Designing a minibinder against YtkD

The target is the putative 8-oxo-dGTP diphosphatase YtkD, from Bacillota.

Target sequence: MIKVNFYDLNEELNSKLLYAVIMARYKGKWIFVKHKERTTWEIPGGHREENEYINNAASRELFEETGAKCFDIKPVCIYSVDNGESETFGQLFCAEITHLEELPDSEIGEIKLFDSIPKNLTYPLIQPHLFKKVEKYYTLDINRSEKFICRRNQQQQ

Starting binder: VSYDEDVLGYAVEELQRIFRDYFDLEERYGADPALRRAIQAATRRKIEAVLAEMERRGLADPEFIRYVLEYADWAFSD

Computed backbone of the complex, before any changes:
């Protein structure tokens, strides 16, 4: 019933993309986040803000949810969640974190590094599909057109 | 990422809630093998009941049902 679909990148669809989802690595492991009110793990990400490009939302959410200050980030694909009544769109990213700062004050209470996706997921019927898509991309020997970002705390640029 | 409820639909969110409840119970009581098996059996019955209702309503196909049950097996494994 729920279907997770994947599509090629399309910059003209930015206004339709509600979520940026970032599968990020740090020191060879995947970073997952835990909401302060939950006991389960999630892939970092969040809502695009009004008038925000999805790539900027991804960089912003990665810092806000993990404290990632310096990282290479690259879009992977557009995805959708089709629940049979409506279809919601987001964009998947991969990132390699090179500098991780203290966790900012947000809804996220904890981050953790895993060798692979954990079992106790907040969205077990969605997140494994997203993880597998990006994991396959990441484990290929791919010449990535990366953007290196050293995210400023407005004073460290 | 936290999704709004309308993204997922009621039946899928019910399944996800059943898994989240399982993980909470397993964390608290799973060190006792008899309790762990009982929790897993009860969880599987709840999942199967929701899947059967979804199938009756045309909301789940065989591939989706297989995925959910395989995920449950993986979640219940050591």
């Amino acid at each position: 019933m729920i279907k997770v679909n994947f599509y090629d990148l399309n910059e003209e669809l930015n206004s339709k993309l509600l979520y940026a989802v970032i599968m990020a690595r740090y020191k060879g492991k995947w970073i997952f986040v835990k909401h302060k009110e939950r006991t389960t793990w999630e892939i970092p990400g969040g809502h695009r803000e009004e008038n925000e490009y999805i790539n900027n939302a991804a960089s912003r959410e990665l810092f806000e949810e993990t404290g990632a200050k310096c990282f290479d980030i690259k879009p992977v694909c557009i995805y959708s969640v089709d629940n049979g009544e409506s279809e919601t769109f987001g964009q998947l990213f991969c990132a390699e974190i090179t500098h991780l700062e203290e966790l900012p004050d947000s809804e996220i209470g904890e981050i953790k590094l895993f060798d692979s996706i954990p079992k106790n997921l907040t969205y077990p019927l969605i997140q494994p599909h997203l993880f597998k898509k990006v994991e396959k991309y990441y484990t290929l020997d791919i010449n990535r057109s990366e953007k290196f970002i050293c995210r400023r705390n407005q004073q460290q640029q | 990422v936290s999704y709004d409820e309308d993204v997922l639909g009621y039946a899928v969110e019910e399944l996800q809630r059943i898994f989240r409840d399982y993980f909470d119970l397993e964390e608290r009581y799973g060190a006792d093998p008899a309790l762990r098996r009982a929790i897993q059996a009860a969880t599987r019955r709840k999942i199967e009941a929701v899947l059967a209702e979804m199938e009756r309503r045309g909301l789940a196909d065989p591939e989706f049902i297989r995925y959910v049950l395989e995920y449950a097996d993986w979640a219940f494994s050591d």

All the structures and binding outcomes here come from computation, and none has been measured.

1. We begin with F23→N in the binder's first helix, where the phenylalanine rests against target K119 and N120. Is this candidate predicted to outperform the starting design, our first incumbent? No, it underperforms. Asparagine still reaches N120 but lets go of K119. Although contacts appear elsewhere, a small polar side chain seems a poor substitute for the broad ring.

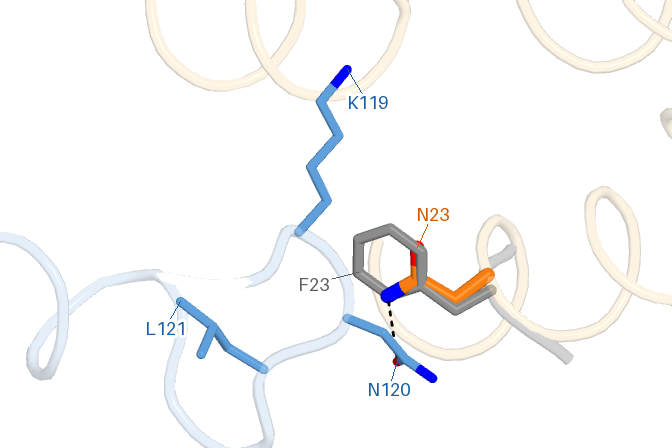
F23→N beside target K119, N120 and L121, with the old side chain gray, the new one orange and target residues blue. The close-ups each come from a single predicted structure, whose polar contacts are dashed; the text counts only contacts that most of the models share.

2. S2→H/L59→E changes two binder loops. The serine hydrogen-bonds to target E42, and the leucine's backbone bonds to that of target M1. True or false: the pair would beat the incumbent in predicted binding? True, and both swaps are carried forward. Histidine trades E42 for contact with target H35 and a hydrogen bond to target Y123, while glutamate keeps the backbone bond. Binder V12 and M54 also meet M1. The histidine's reach may help, but neither swap can be credited alone.

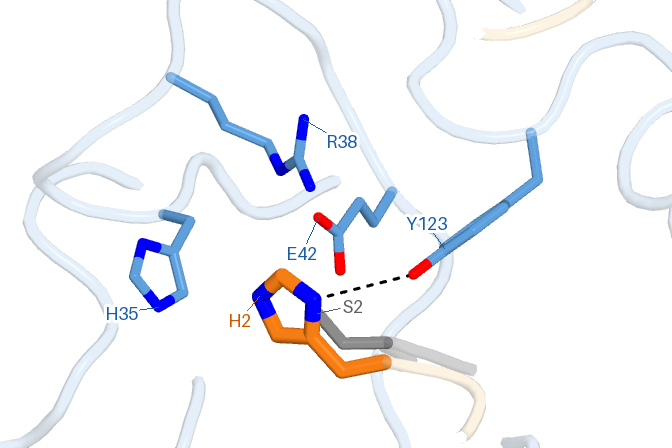
S2→H with target H35, R38, E42 and Y123.

3. Now judge A60→G, at a binder loop residue that only grazes target M1. Does modelled binding drop? Yes, it drops. Glycine makes no lasting contact, and neighbouring binder E59 loses its backbone bond to M1. The added flexibility may unsettle the loop that presents that bond.

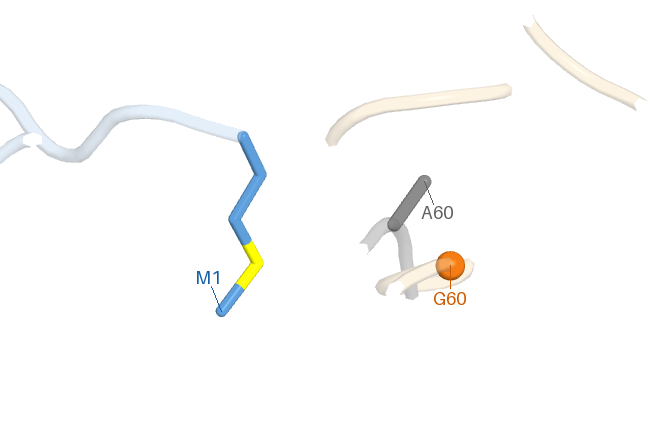
A60→G near target M1.

4. F23→R replaces a ring that, in the incumbent, lies against target T40, K119 and N120. Where does this candidate stand in predicted binding? Behind the incumbent. Arginine keeps K119 and N120 but not T40, and among several shifts elsewhere, binder D24 loses its hydrogen bond to target T39. A flexible, positive side chain beside a lysine probably suits this patch less well than an aromatic face.

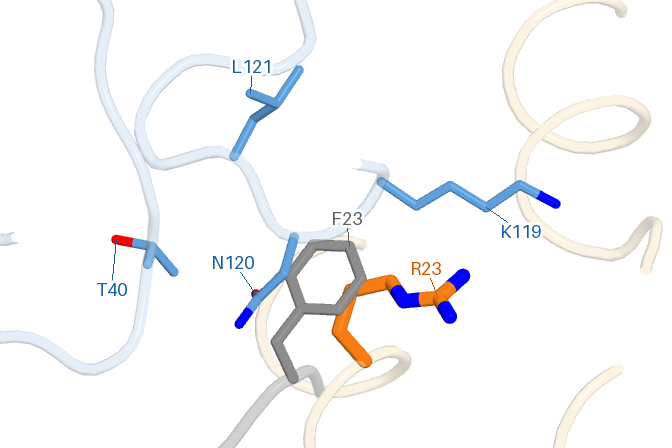
F23→R with target T40, K119, N120 and L121.

5. Binder Y3, in the N-terminal loop, nestles among target Y19, Y123 and I126, hydrogen-bonding to target Y79 and, through its backbone, to Y123. How would you rate Y3→H as a change to binding? Harmful, the prediction says. Histidine retains Y19 and the Y79 bond but gives up Y123 and I126, and binder D4 loses a hydrogen bond to Y19. The smaller, more polar ring probably leaves this hydrophobic site underfilled.

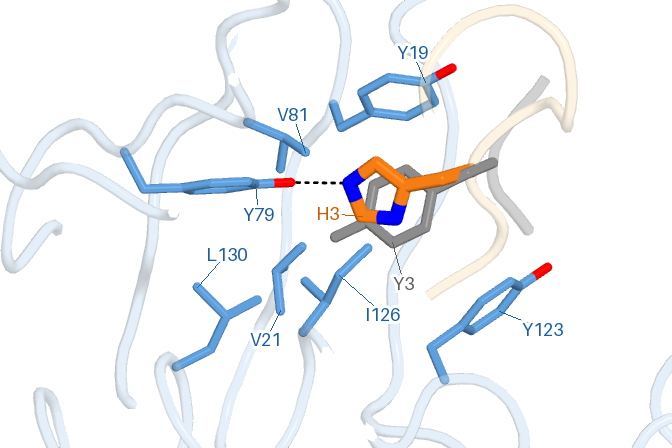
Y3→H among target Y19, Y79, Y123 and I126.

6. Y3→F removes just the hydroxyl from that same tyrosine, the partner of target Y79. What does this do to binding? It is predicted to leave it about unchanged, so the incumbent stays. The Y79 bond disappears, but phenylalanine preserves the packing with target Y19, Y123 and I126, along with the backbone bond. Set beside histidine, this suggests that the ring's fit matters more than the bond to Y79.

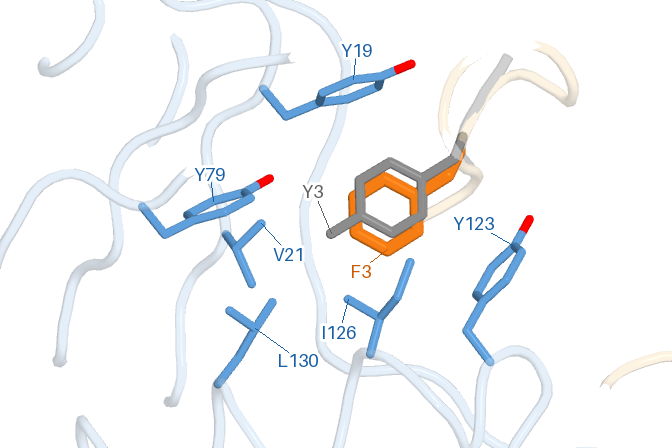
Y3→F among target Y19, Y79, Y123 and I126.

7. With F23→W we return to the binder ring that touches target T40, K119 and N120. Does this candidate outperform the incumbent in computed binding? Yes, it does, and it becomes the incumbent. Tryptophan has the same partners, so the contacts alone don't explain the gain. Its wider aromatic face may cover them more fully, which would also fit the setbacks with asparagine and arginine.

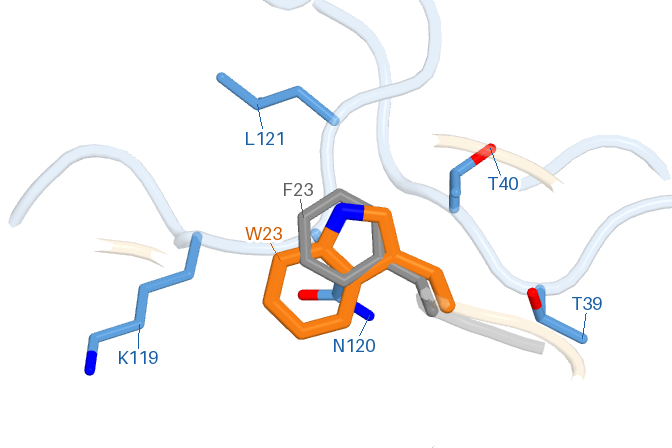
F23→W with target T39, T40, K119 and N120.

8. Consider V7→W/R20→Y. The loop valine sits against target V81 and T88, its backbone bonded to target N83. The arginine, in the first helix, touches target T122 and bonds to its backbone, close to target R38. True or false: this pair would outperform the incumbent? False, its predicted binding is far worse. Neither new residue settles against the target, and binder V1 loses its hold on target V21, E42 and I43. Tryptophan may be too bulky and dislodge the N-terminal loop, though the tyrosine could share the blame.

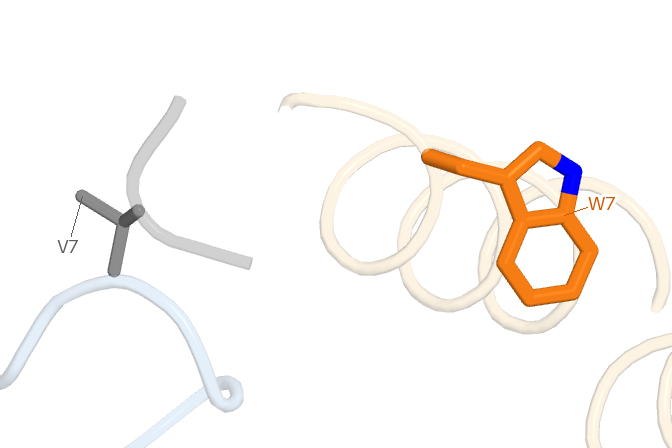
V7→W, with the old binder superimposed on the new pose.

9. Next comes V1→A/E27→H. The binder's terminal valine tucks against target V21, G45 and G46, with backbone bonds to target E42 and I43, while the glutamate in the first helix touches target T39. Is binding expected to drop? Yes, it falls. Histidine still touches T39, but alanine has no stable contact, and binder D4 and D6 lose bonds to target Y19 and N83, respectively. Valine's branched side chain plausibly anchors the loop, although the paired swaps leave that unproven.

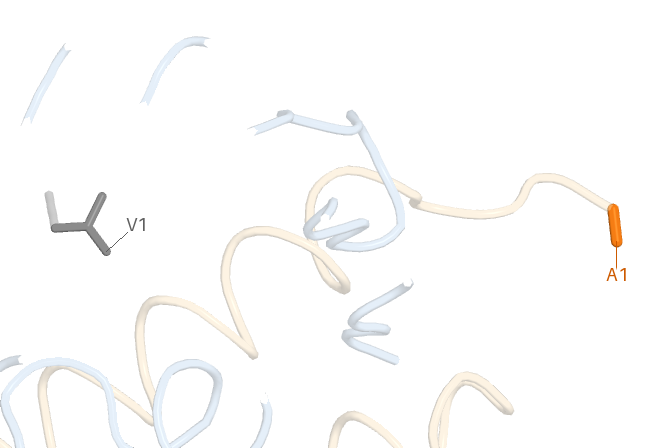
V1→A, with the old binder overlaid on the new pose.

10. R20→Q alters the binder arginine that contacts target T122 and lies near the positive charge of target R38. Where does this candidate stand against the incumbent? Ahead in predicted binding, so the swap is kept. Glutamine touches and hydrogen-bonds to target T40 instead. Relief of charge repulsion, together with that bond, probably outweighs the contacts that binder L8 and Q16 lose along target Y123 to L125. Tyrosine also removes the charge, but it finds no partner and is tested only alongside another swap.

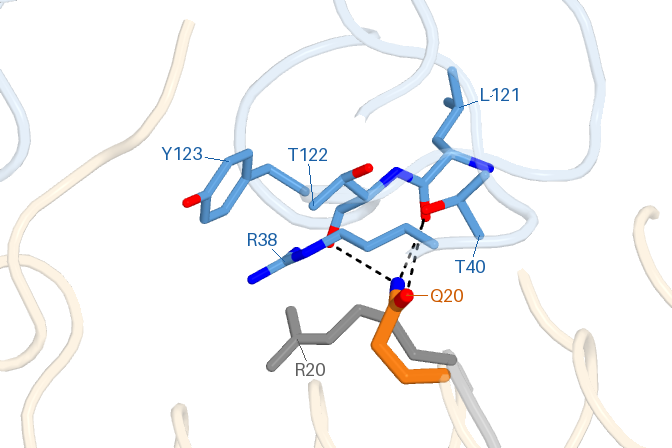
R20→Q with target R38, T40 and T122.

11. Binder Q16, in the first helix, now leans on target Y123 and hydrogen-bonds to the backbone of target T122. How would you rate Q16→D? Most likely neutral for modelled binding, and the incumbent remains. The shorter aspartate merely brushes target Y123 and P124, and binder H2 loses its bond to Y123. Those interactions apparently contribute little overall.

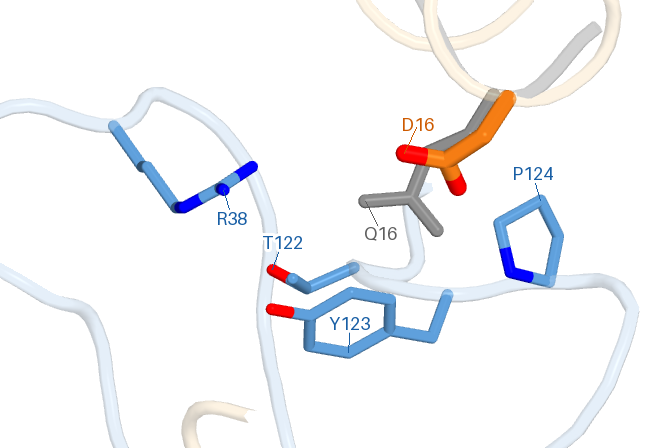
Q16→D with target R38, T122, Y123 and P124.

12. Y67→F takes us to the binder's third helix, where the tyrosine lies against target L125 and H129 and bonds to the backbone of target P124. What does removing its hydroxyl do? Predicted binding stays much the same, and the swap is not adopted. Phenylalanine loses the bond, keeps L125 and H129, and adds target P128. As at binder position 3, the ring seems to do most of the work.

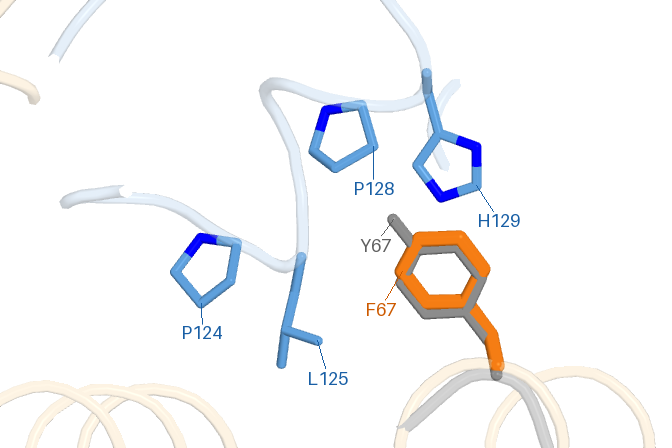
Y67→F with target P124, L125, P128 and H129.

13. M54→I/Y71→Q changes the second and third helices. The methionine touches target M1, while the tyrosine rests on target P124 and bonds to the backbone of target K119. Is this candidate expected to bind better than the incumbent? No, it underperforms. Isoleucine loses M1, glutamine only skims target P124, L125 and P128, and binder E59 loses its backbone bond to M1. Reduced packing at either site could be responsible.

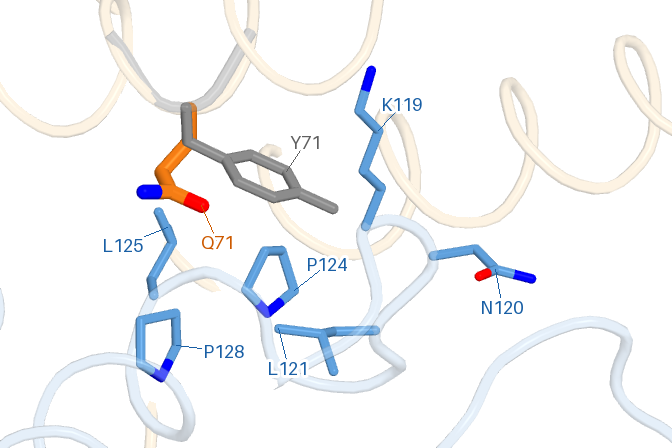
Y71→Q with target K119, P124, L125 and P128.

14. In V7→R/V12→I, the first valine contacts target V81, T88 and N83, and the second, in the first helix, touches target M1 and I2. True or false: the pair would improve predicted binding? False, it would weaken it. Arginine keeps T88 and the backbone bond to N83 but exchanges V81 for target L18, and binder D6 loses its own bond to N83. Isoleucine keeps I2 and trades M1 for target L125. Binder position 7 may prefer a compact side chain, but neither of its replacements is tested alone.

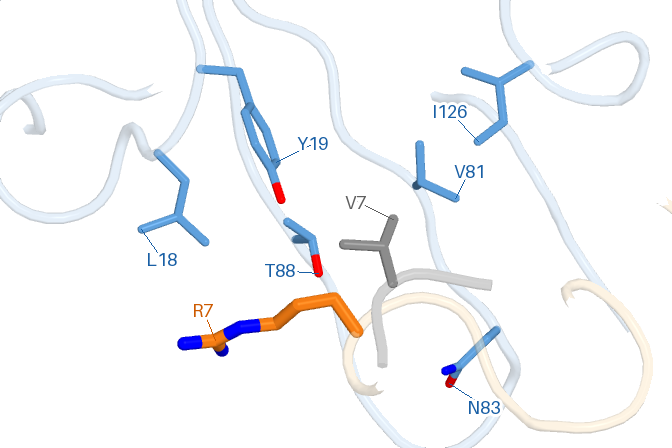
V7→R with target L18, V81, N83 and T88.

15. Judge H2→N, which replaces the binder histidine bonded to target Y123. Does computed binding drop? No, it holds steady, leaving the incumbent in place. Asparagine bonds through its backbone to target Y19. Binder V1 loses target V21 and I43 but gains backbone bonds to target G45 and Y123, so the terminus appears to find a comparable arrangement.

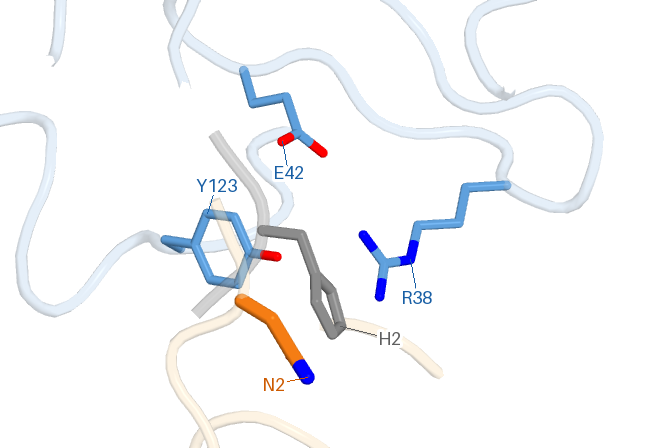
H2→N with target R38, E42 and Y123.

16. Y71→M replaces the binder tyrosine that covers target P124 and bonds to the backbone of target K119. Where would you place this candidate? Level with the incumbent in predicted binding, so tyrosine stays. Methionine gives up both contacts and settles against target P128. Hydrophobic contact nearby seems an adequate substitute, something glutamine scarcely offers.

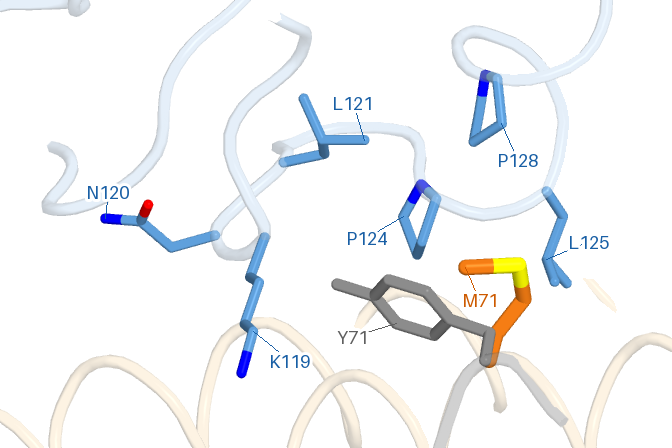
Y71→M with target K119, P124, L125 and P128.

The best design overall is candidate 10, carrying S2→H/R20→Q/F23→W/L59→E. It is predicted to bind far better than the starting design, and its interface is modelled with confidence.

Final binder: VHYDEDVLGYAVEELQRIFQDYWDLEERYGADPALRRAIQAATRRKIEAVLAEMERRGEADPEFIRYVLEYADWAFSD

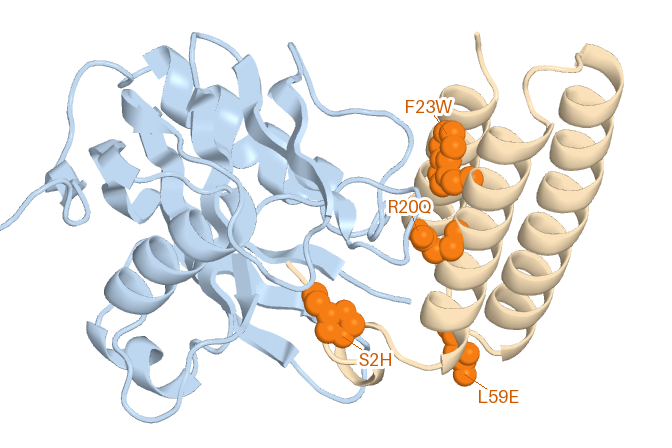
The final complex, with the target pale blue, the binder pale orange and side chains that differ from the start as orange spheres.

So what does this target want from a binder? In the N-terminal loop, the predictions favor a tyrosine or phenylalanine at position 3, set among target Y19, Y123 and I126. They also support keeping compact, branched valines at positions 1 and 7, although that evidence comes from paired swaps. Position 2 accepts histidine or asparagine, and the gain that arrives with histidine cannot be separated from glutamate at 59.

Along the binder's helices, they favor a broad aromatic at 23, preferably tryptophan, against target T40, K119 and N120, and a neutral hydrogen-bonding glutamine at 20, near target R38. Facing target P124 to H129, position 67 takes tyrosine or phenylalanine, and 71 takes tyrosine or methionine. Individual side-chain hydrogen bonds at binder positions 3, 16, 67 and 71 appear dispensable.

The predictions argue against histidine at binder position 3, asparagine or arginine at 23, arginine at 20 and glycine at 60. More tentatively, they discourage shrinking position 1, enlarging position 7, or giving up the packing at 54 and 71 together.